The target is a bacterial MaoC-like domain-containing protein.

Target sequence: MMSGLFLEDLYLGQKFTTDPVTISESEIIAFAEKYDPQPFHIDKDSAEKSVYGGLIASGFQTIAIAAGQWLRTGLLKGTSLGGPGMKDISWLAPVRPGDVLNTLVEITDCRVSKSRSDRGIVHFQYTISNKGGVVAIFTTIIMVRKRN

Starting minibinder sequence: KKFEITEETKEEFLKFVEEKGKKYKKLFKSKESFLYVMLLIFLQNNGYDFGTNKKASEFVKSVE

Co-folded model of the target and the binder:
Amino acid sequence: MMSGLFLEDLYLGQKFTTDPVTISESEIIAFAEKYDPQPFHIDKDSAEKSVYGGLIASGFQTIAIAAGQWLRTGLLKGTSLGGPGMKDISWLAPVRPGDVLNTLVEITDCRVSKSRSDRGIVHFQYTISNKGGVVAIFTTIIMVRKRN
Amino acid sequence: KKFEITEETKEEFLKFVEEKGKKYKKLFKSKESFLYVMLLIFLQNNGYDFGTNKKASEFVKSVE
Repeated sequence: MMSGLFLEDLYLGQKFTTDPVTISESEIIAFAEKYDPQPFHIDKDSAEKSVYGGLIASGFQTIAIAAGQWLRTGLLKGTSLGGPGMKDISWLAPVRPGDVLNTLVEITDCRVSKSRSDRGIVHFQYTISNKGGVVAIFTTIIMVRKRN
Repeated sequence: KKFEITEETKEEFLKFVEEKGKKYKKLFKSKESFLYVMLLIFLQNNGYDFGTNKKASEFVKSVE
């Protein structure tokens, strides 16, 4: 019961939800100071004067939160082999202090690897939303072990 | 507050989808996934809670 899903357990169109996450102002500032130090992510006065009209989270933070919540499900624990990349990243709306983020993860491609018979290639599309709408979407490309 | 599945709440949701959802439709290959995300937004926007993913999935199928 401690191992996650193997390739054989996954299928095209399969969906998963993750637990909601509330993002705080202090988390937004702390992340941005380290990883995305633009004024509208750090300084409330600068953010108020910006086109965003207030502080917003780094787009990288939004992706990291969703990926983290997906991993916390444990559904690929021990069966994910990592992957070569991500694709189709779009930030569609700002994320603000106090937002509650929901994520739907959907399998959009799922196939046996042609070059490595012990694994498959799976595309996981993340759709991240708050009460205002969809804020971001991205896809990870993940190699997943076969059961044998 | 708990979300009740009624003809009225189905109509409210479908109106929300028509008014707010058109711009997101192309992001999804399946109508089910599109409607599920719209439901998550709708519930949060209105302060509703389904309690379970099963009930949410049932609702989406009933309006699909």

All structures and effects described here come from a predictive model rather than from measurement, and real binding may differ.

Design 1 makes the mutation N53Q in helix 3 of the binder, where N53 hydrogen-bonds to target T17. Predicted binding is about the same, and the starting sequence remains the template. Q53 keeps the bond to T17, which suggests that this site has room for an amide on either length of side chain.

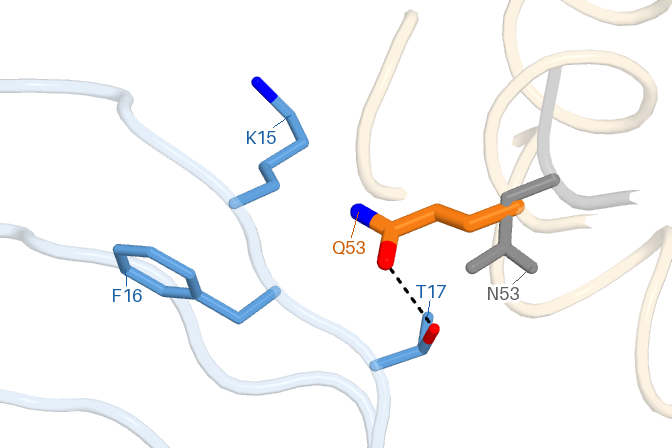
N53Q beside target K15, F16 and T17, with the old side chain in gray, the new one in orange and target residues in blue. In every panel, a dashed line is a polar contact in that particular model; the text counts only contacts that most of the models share.

Design 2 is F28Y/E32K/L40G/I41M. In the template, loop residue F28 rests on target T127. Along helix 2, E32 forms a salt bridge with target K15, L40 grazes target N102 and S129, and I41 sits against target S129 and G133. The combination is predicted to weaken binding greatly. The binder can no longer be placed reliably, so there are no new contacts to interpret. Lysine may repel target K15 and glycine may loosen the helix, but neither is tested alone.

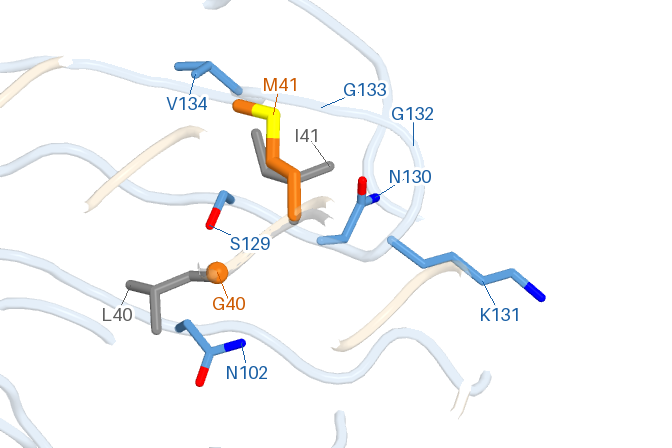
I41M and L40G superimposed on the template pose, near target N102, S129 and G133.

Design 3 changes helix 2 with Y36H/V37L/L40Q/Q44L. Y36 lies on target T17 and L104, V37 meets target L104 and T127, and L40 makes only slight contact. Q44 hydrogen-bonds to the target backbone at V100 and K131. This design is far inferior by the score. Its docking is uncertain, and one possibility is that it gives up both nonpolar surface and backbone hydrogen bonds, which a leucine side chain cannot make.

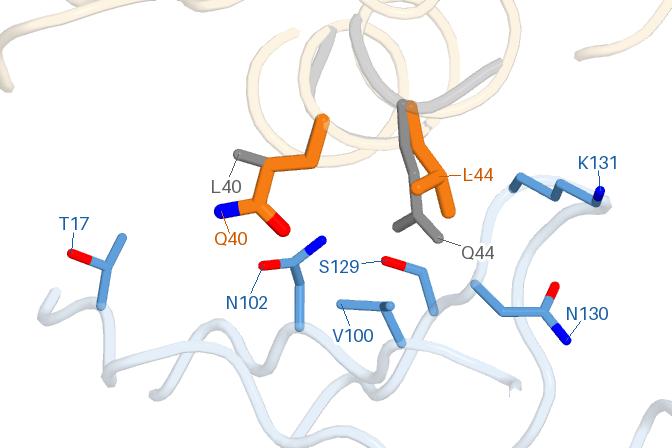
Q44L and L40Q overlaid on the template pose, with target V100, N102, S129 and K131.

Design 4, I41H/N45D, replaces the isoleucine over target S129 and G133 and the asparagine that bonds to the backbone of target K131. Predicted binding is much weaker, and no dependable complex emerges. Histidine may fit poorly where an aliphatic group lies close to the strands, while aspartate lacks the hydrogen-bond donor of asparagine. Either could be responsible.

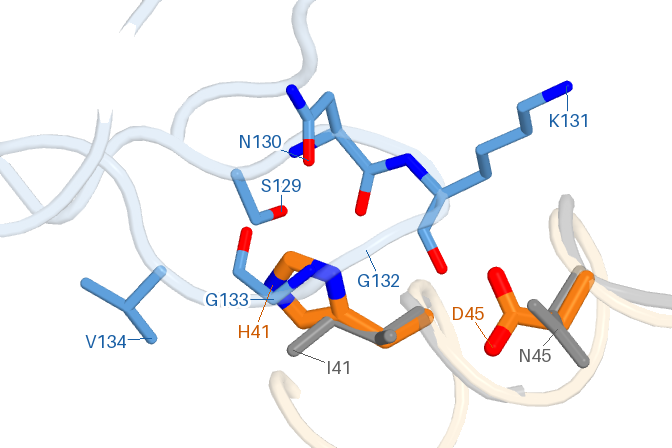
I41H and N45D placed on the template pose, alongside target S129 through V134.

Design 5 tries L27M/K29Y. L27, in helix 1, lightly brushes target L92, Q125, V134 and I137, and loop residue K29 just reaches target T108. The pair is computed to be strongly unfavorable. The binding position becomes uncertain, a result that such faint original contacts do not explain.

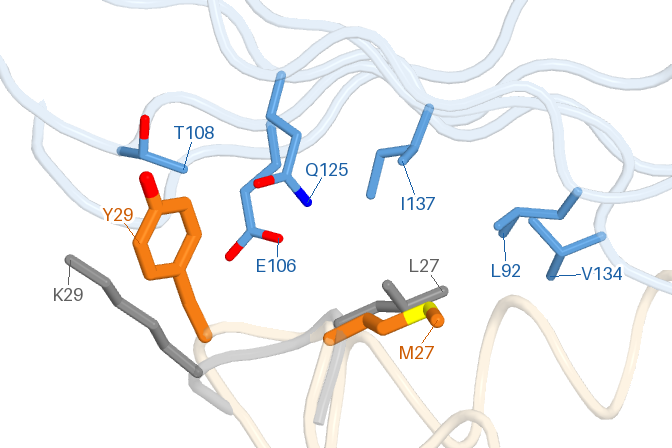
L27M and K29Y superimposed on the template pose, near target L92, T108, Q125 and I137.

Design 6 carries S33T alone, at a helix 2 serine that hydrogen-bonds to target E106. Predicted binding is stronger, and this becomes the template. T33 keeps the bond and also nestles against target K15 and E106. Elsewhere, binder F28, Y36 and L40 gain contact with target I137, K15 and T17, respectively, while binder V37 and Q44 lose their packing against target L104 and V100. The added methyl group probably fills space at the interface while preserving the useful hydroxyl.

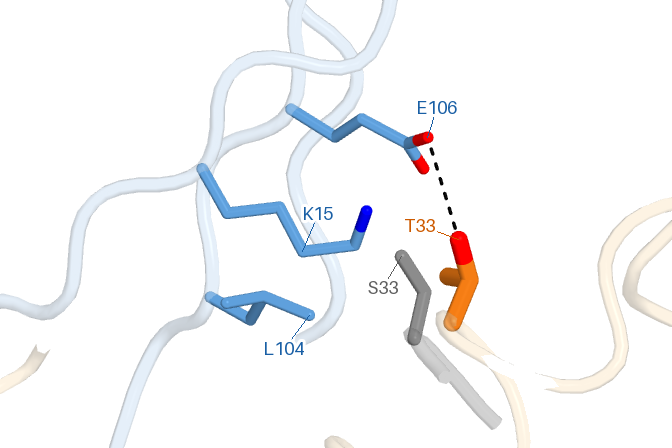
S33T among target K15, L104 and E106.

Design 7 combines E32Q/N53Q, altering the salt bridge to target K15 and the residue that touches and bonds to target T17. By the score it is level with the template, and it is not carried forward. Q32 hardly reaches target K15, whereas Q53 lies against target F16 and bonds to the backbone of T17. A loss at one site may offset a gain at the other, or both may matter little.

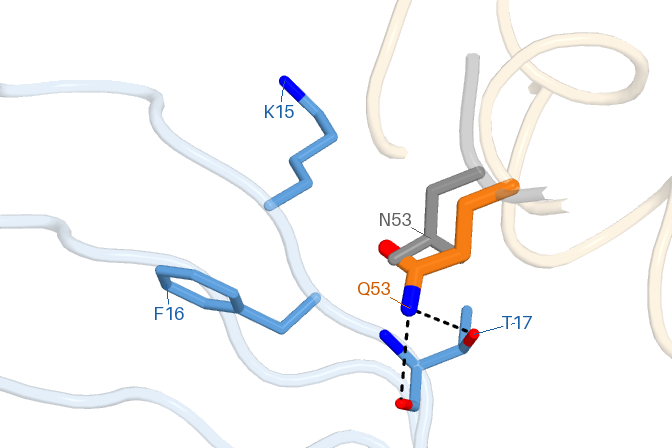
N53Q next to target K15, F16 and T17.

Design 8 tests I41L at the contact with target S129 and G133. The mutation is predicted to weaken binding. L41 retains only target G133, and binder Q44 and N45 both lose their hydrogen bonds to the backbone of target K131, with N45 also losing its packing there. Since leucine and isoleucine are isomers, shape is the likely cause: branching close to the backbone may seat the helix so that its next turn can reach the target loop.

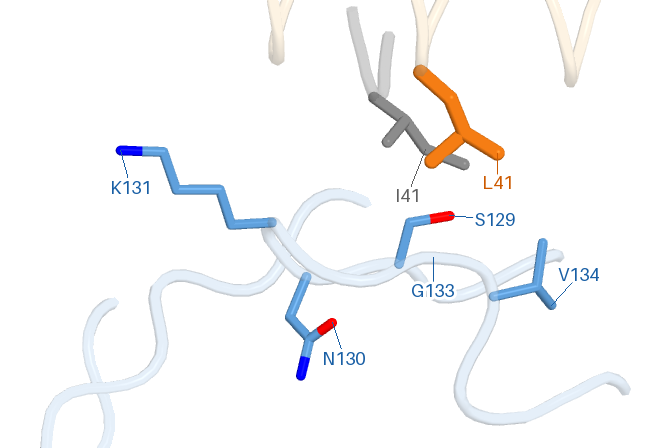
I41L facing target S129, K131 and G133.

Design 9 is L27I/Y36E. In the template, L27 now rests against target I137, and Y36 covers target K15, T17 and L104. The result is far inferior by the score, with no trustworthy placement of the binder. A carboxylate may be poorly suited to the nonpolar surface of target L104, and isoleucine may fit differently against I137, but their shares cannot be separated.

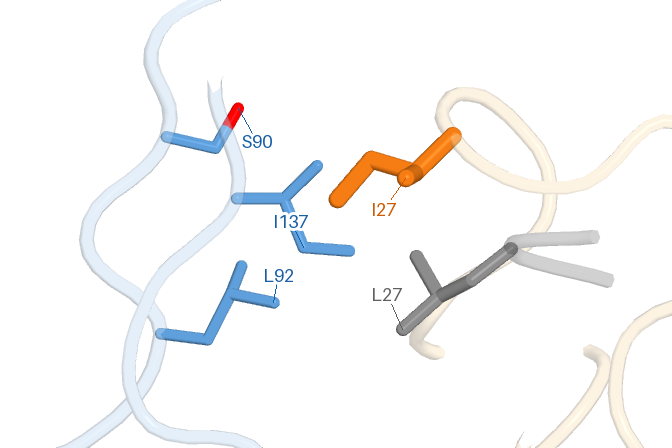
L27I near target S90, L92 and I137.

Design 10 introduces F28W/V37R. Both original residues contact target T127, and F28 also reaches target I137. Predicted binding is far weaker. The model settles on no clear arrangement, plausibly because two larger side chains crowd the same patch, one of them bringing a charge into a closely packed site.

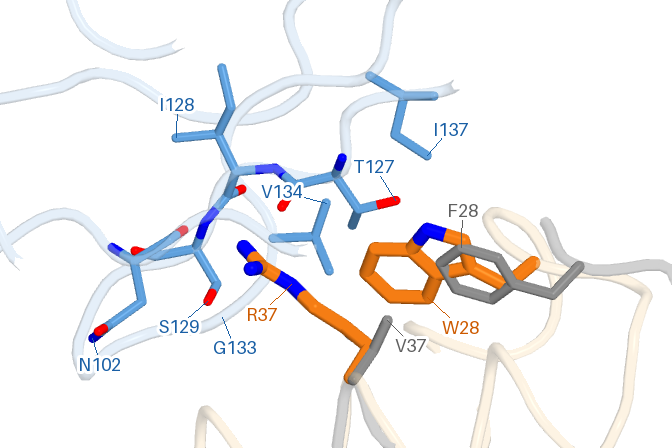
F28W and V37R overlaid on the template pose, around target T127, S129 and I137.

Design 11 makes E32Q/Q44N/N45Y/N53Q. E32 pairs with target K15, and N53 bonds to target T17. Q44 bonds to the target backbone at V100 and K131, and N45 to that of K131. The set is computed to be favorable and becomes the template, with S33T retained. N44 keeps the bond to target V100, and both N44 and Y45 lie against target K131. Q32 hydrogen-bonds to target K15, while Q53 touches target F16 and bonds to the backbone of K15 and T17. Because E32Q/N53Q made little difference in design 7, the gain probably involves Q44N, N45Y or both, perhaps through the tyrosine ring covering the lysine's aliphatic chain.

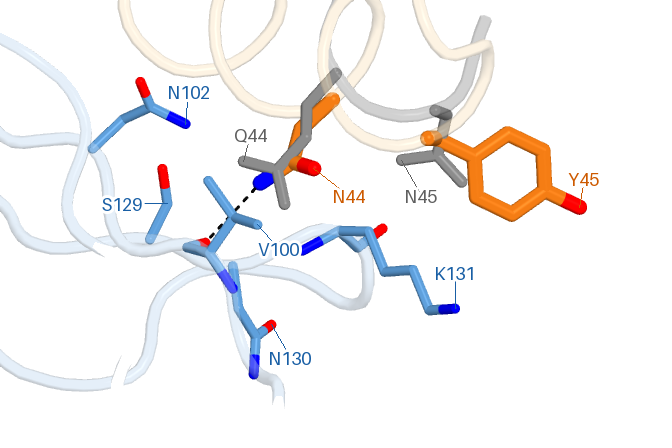
Q44N and N45Y beside target V100, N130 and K131.

Design 12, Y36W/I41A, enlarges the ring over target K15, T17 and L104 and shortens the side chain on target S129 and G133. Together these are predicted to weaken binding sharply. W36 keeps the same partners, but A41 scarcely reaches target S129, and binder Y45 leaves target K131. New contacts from the L40 backbone to target N102 and from N44 to target N130 do not compensate. The resemblance to design 8 suggests that losing isoleucine unseats this end of the helix, although tryptophan may contribute.

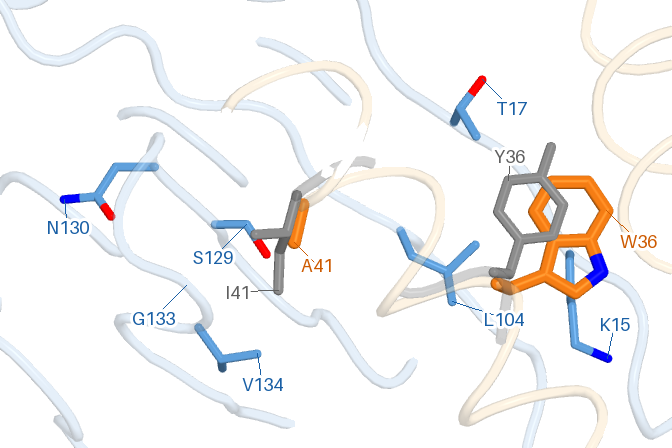
Y36W and I41A with target K15, T17, L104, S129 and G133.

Design 13 applies T33E/N44V to the residues that hydrogen-bond to target E106 and the backbone of target V100. It is markedly inferior by the score, and its bound geometry is unresolved. Glutamate would put like charges together at target E106, and the valine side chain cannot hydrogen-bond, so both are plausible causes.

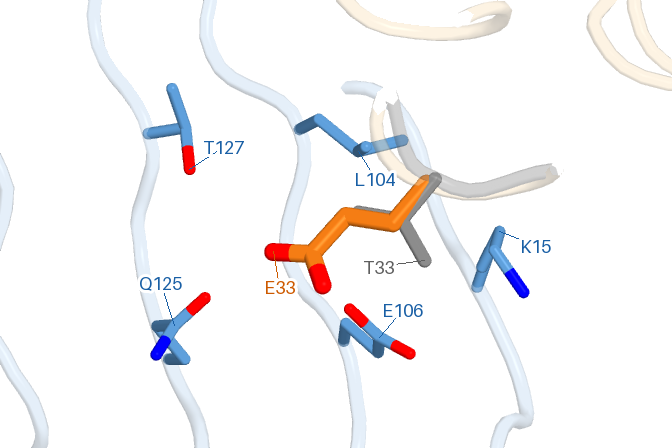
T33E placed on the template pose, near target K15, L104 and E106.

Design 14 isolates L27M, at the leucine that touches target I137. The mutation is computed to be highly unfavorable, leaving no reliable docking. It could therefore account for the result of design 5 without K29Y, though the template differs. Compact, branched leucine may support the contact or the binder's own fold better than flexible methionine; the contacts alone do not explain so large an effect.

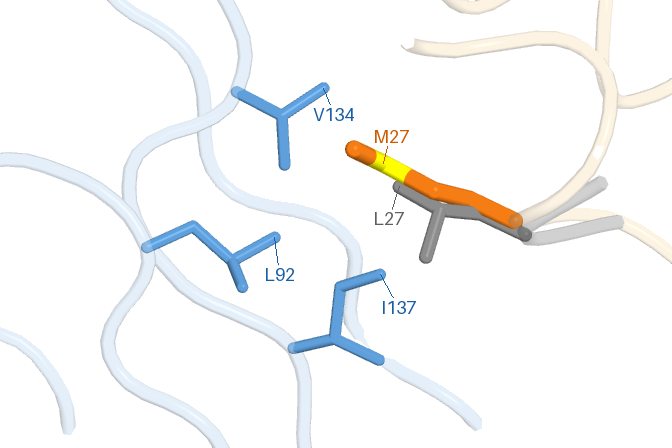
L27M superimposed on the template pose, with target L92, V134 and I137.

Design 15 is L27E/F28L/Y36F/Y45M. L27 and F28 share target I137, F28 also meets target T127, Y36 spans target K15, T17 and L104, and Y45 leans on target K131. Predicted binding is much weaker. E27 still touches target I137, but L28 loses it, F36 loses target K15, and M45 only skims target K131, although V37 regains target L104. Thinner packing and a charge beside a nonpolar residue probably add up.

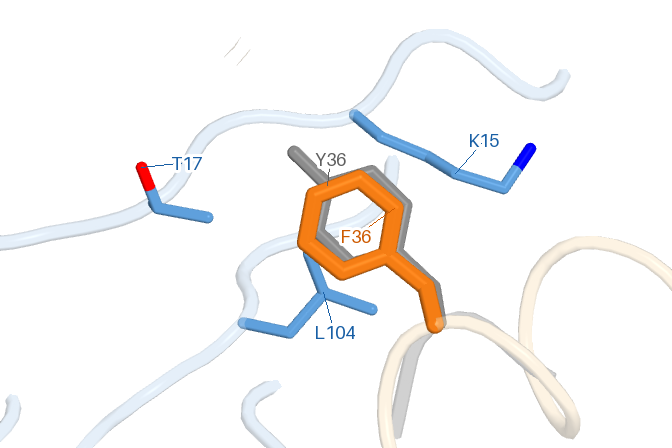
Y36F over target K15, T17 and L104.

Design 16 brings together L27M/I41T/N44L/Q53Y. L27 contacts target I137, I41 contacts target S129 and G133, and the two amides bond to the target backbone, N44 at V100 and Q53 at K15 and T17. By the score, the design is far inferior. M27 adds target L92, T41 bonds to target S129, and L44 spreads over target V100 to N102, N130 and K131. However, the amides' backbone bonds are gone, Y53 keeps only target F16, and Y45 loses target K131. Added packing seems unable to cover these losses, and L27M is already unfavorable by itself.

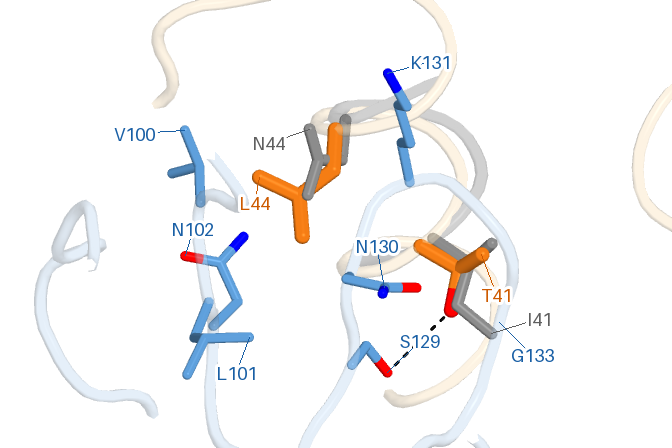
N44L and I41T among target V100, N102, S129 and K131.

Design 17 tests Y24R/Q32M. Y24, in helix 1, lies across target G133 and V134 and bonds to the backbone of V134, while Q32 bonds to target K15. The pair is predicted to weaken binding substantially. R24 bonds to the backbone of target G132 instead, without the ring's packing. M32 barely meets target K15, and binder Q53 loses its bond to that residue's backbone. A flat ring probably suits the surface over glycine, though the losses at K15 may also count.

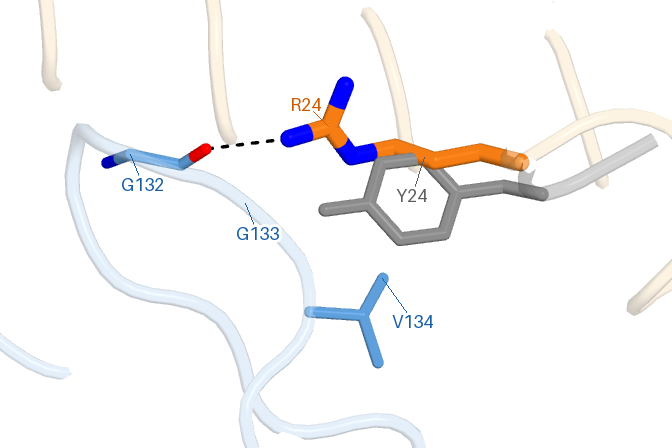
Y24R against target G132, G133 and V134.

Design 18 carries V37I/L40A/Y45K/Q53M. V37 touches target T127, L40 target T17 and L104, and Y45 target K131, while Q53 bonds to the target backbone on either side of F16. These mutations are computed to be very unfavorable. I37 adds target L104, but A40 and K45 make only glancing contact. M53 rests on target K15 and T17 without hydrogen bonds, and binder Y36 loses target T17 and L104. The likely cost is spread across lost packing, lost bonds and a positive charge near target K131.

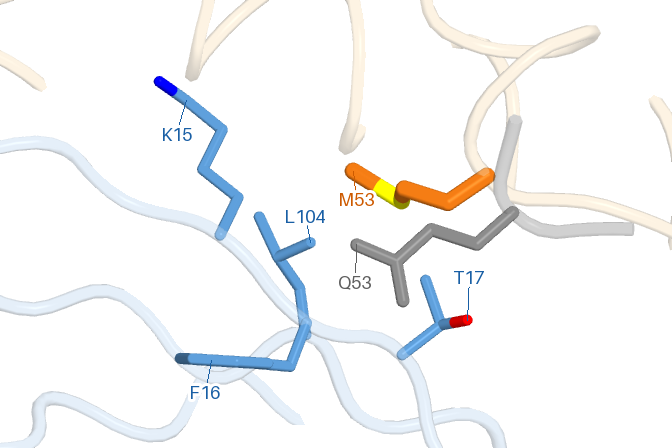
Q53M near target K15, F16, T17 and L104.

Design 19 is Y36T/A56I. Y36 covers target K15, T17 and L104, whereas A56, in helix 3, has no consistent target contact. Predicted binding is stronger, and both mutations enter the template. T36 packs only against target L104, and I56 just brushes target T17. Binder Q32 and T33 now press against target K15, and L40 trades target L104 for N102. The smaller threonine may let its neighbors settle closer while isoleucine fills space within the binder, but neither mutation is isolated.

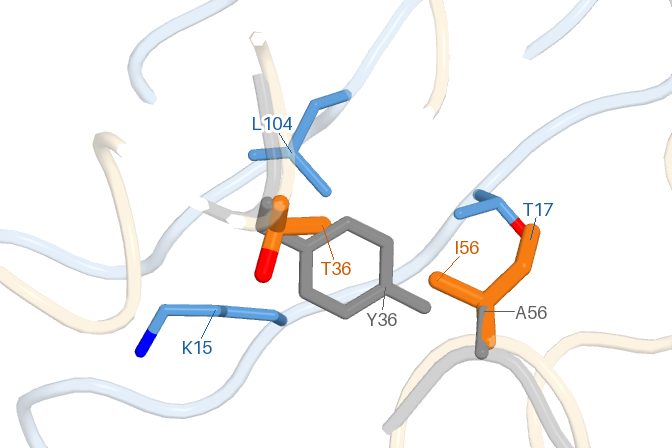
Y36T and A56I beside target K15, T17 and L104.

Design 19 is the best overall, with a confidently predicted interface, and is far superior to the start by the score. It carries E32Q/S33T/Y36T/Q44N/N45Y/N53Q/A56I.

Final sequence: KKFEITEETKEEFLKFVEEKGKKYKKLFKSKQTFLTVMLLIFLNYNGYDFGTQKKISEFVKSVE

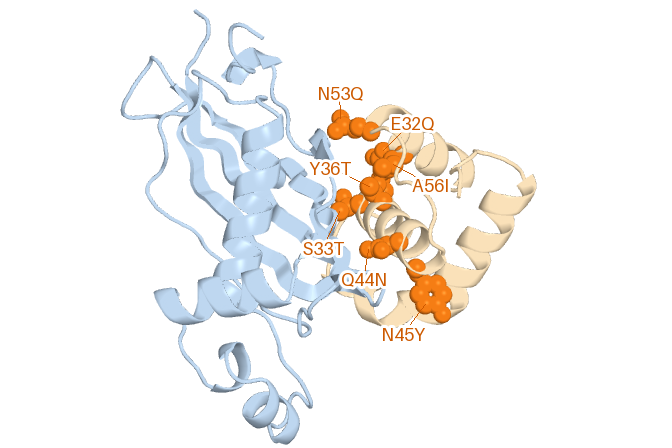
The whole final complex, with the target in pale blue, the binder in pale orange and side chains that differ from the start as orange spheres.

Against this target, the predictions favor a helix that lays modestly sized side chains across the strands. Binder I41 fits over target S129 and G133, where even leucine is inferior, and T33 offers target E106 both a hydroxyl and packing surface. Between them, binder T36 meets target L104, V37 meets target T127, and L40 meets target T17 and N102. Position 36 needs no aromatic ring, at least alongside I56.

Around that helix, the favored design keeps leucine at 27 against target I137, along with several rings: Y24 on target G133 and V134, F28 on target T127 and I137, Y45 on target K131, and the never-mutated F50 on target P20, V100 and N102. Amides at binder positions 44 and 53 supply hydrogen bonds to the target backbone at V100, K15 and T17.

The predictions argue most directly against methionine at binder position 27 and leucine at 41. With less certainty, since the mutations come in groups, they also disfavor charges at the nonpolar contacts, like charges facing target K15, E106 or K131, very small residues at binder positions 40 and 41, and hydrophobic replacements for the amides that bond to the target backbone.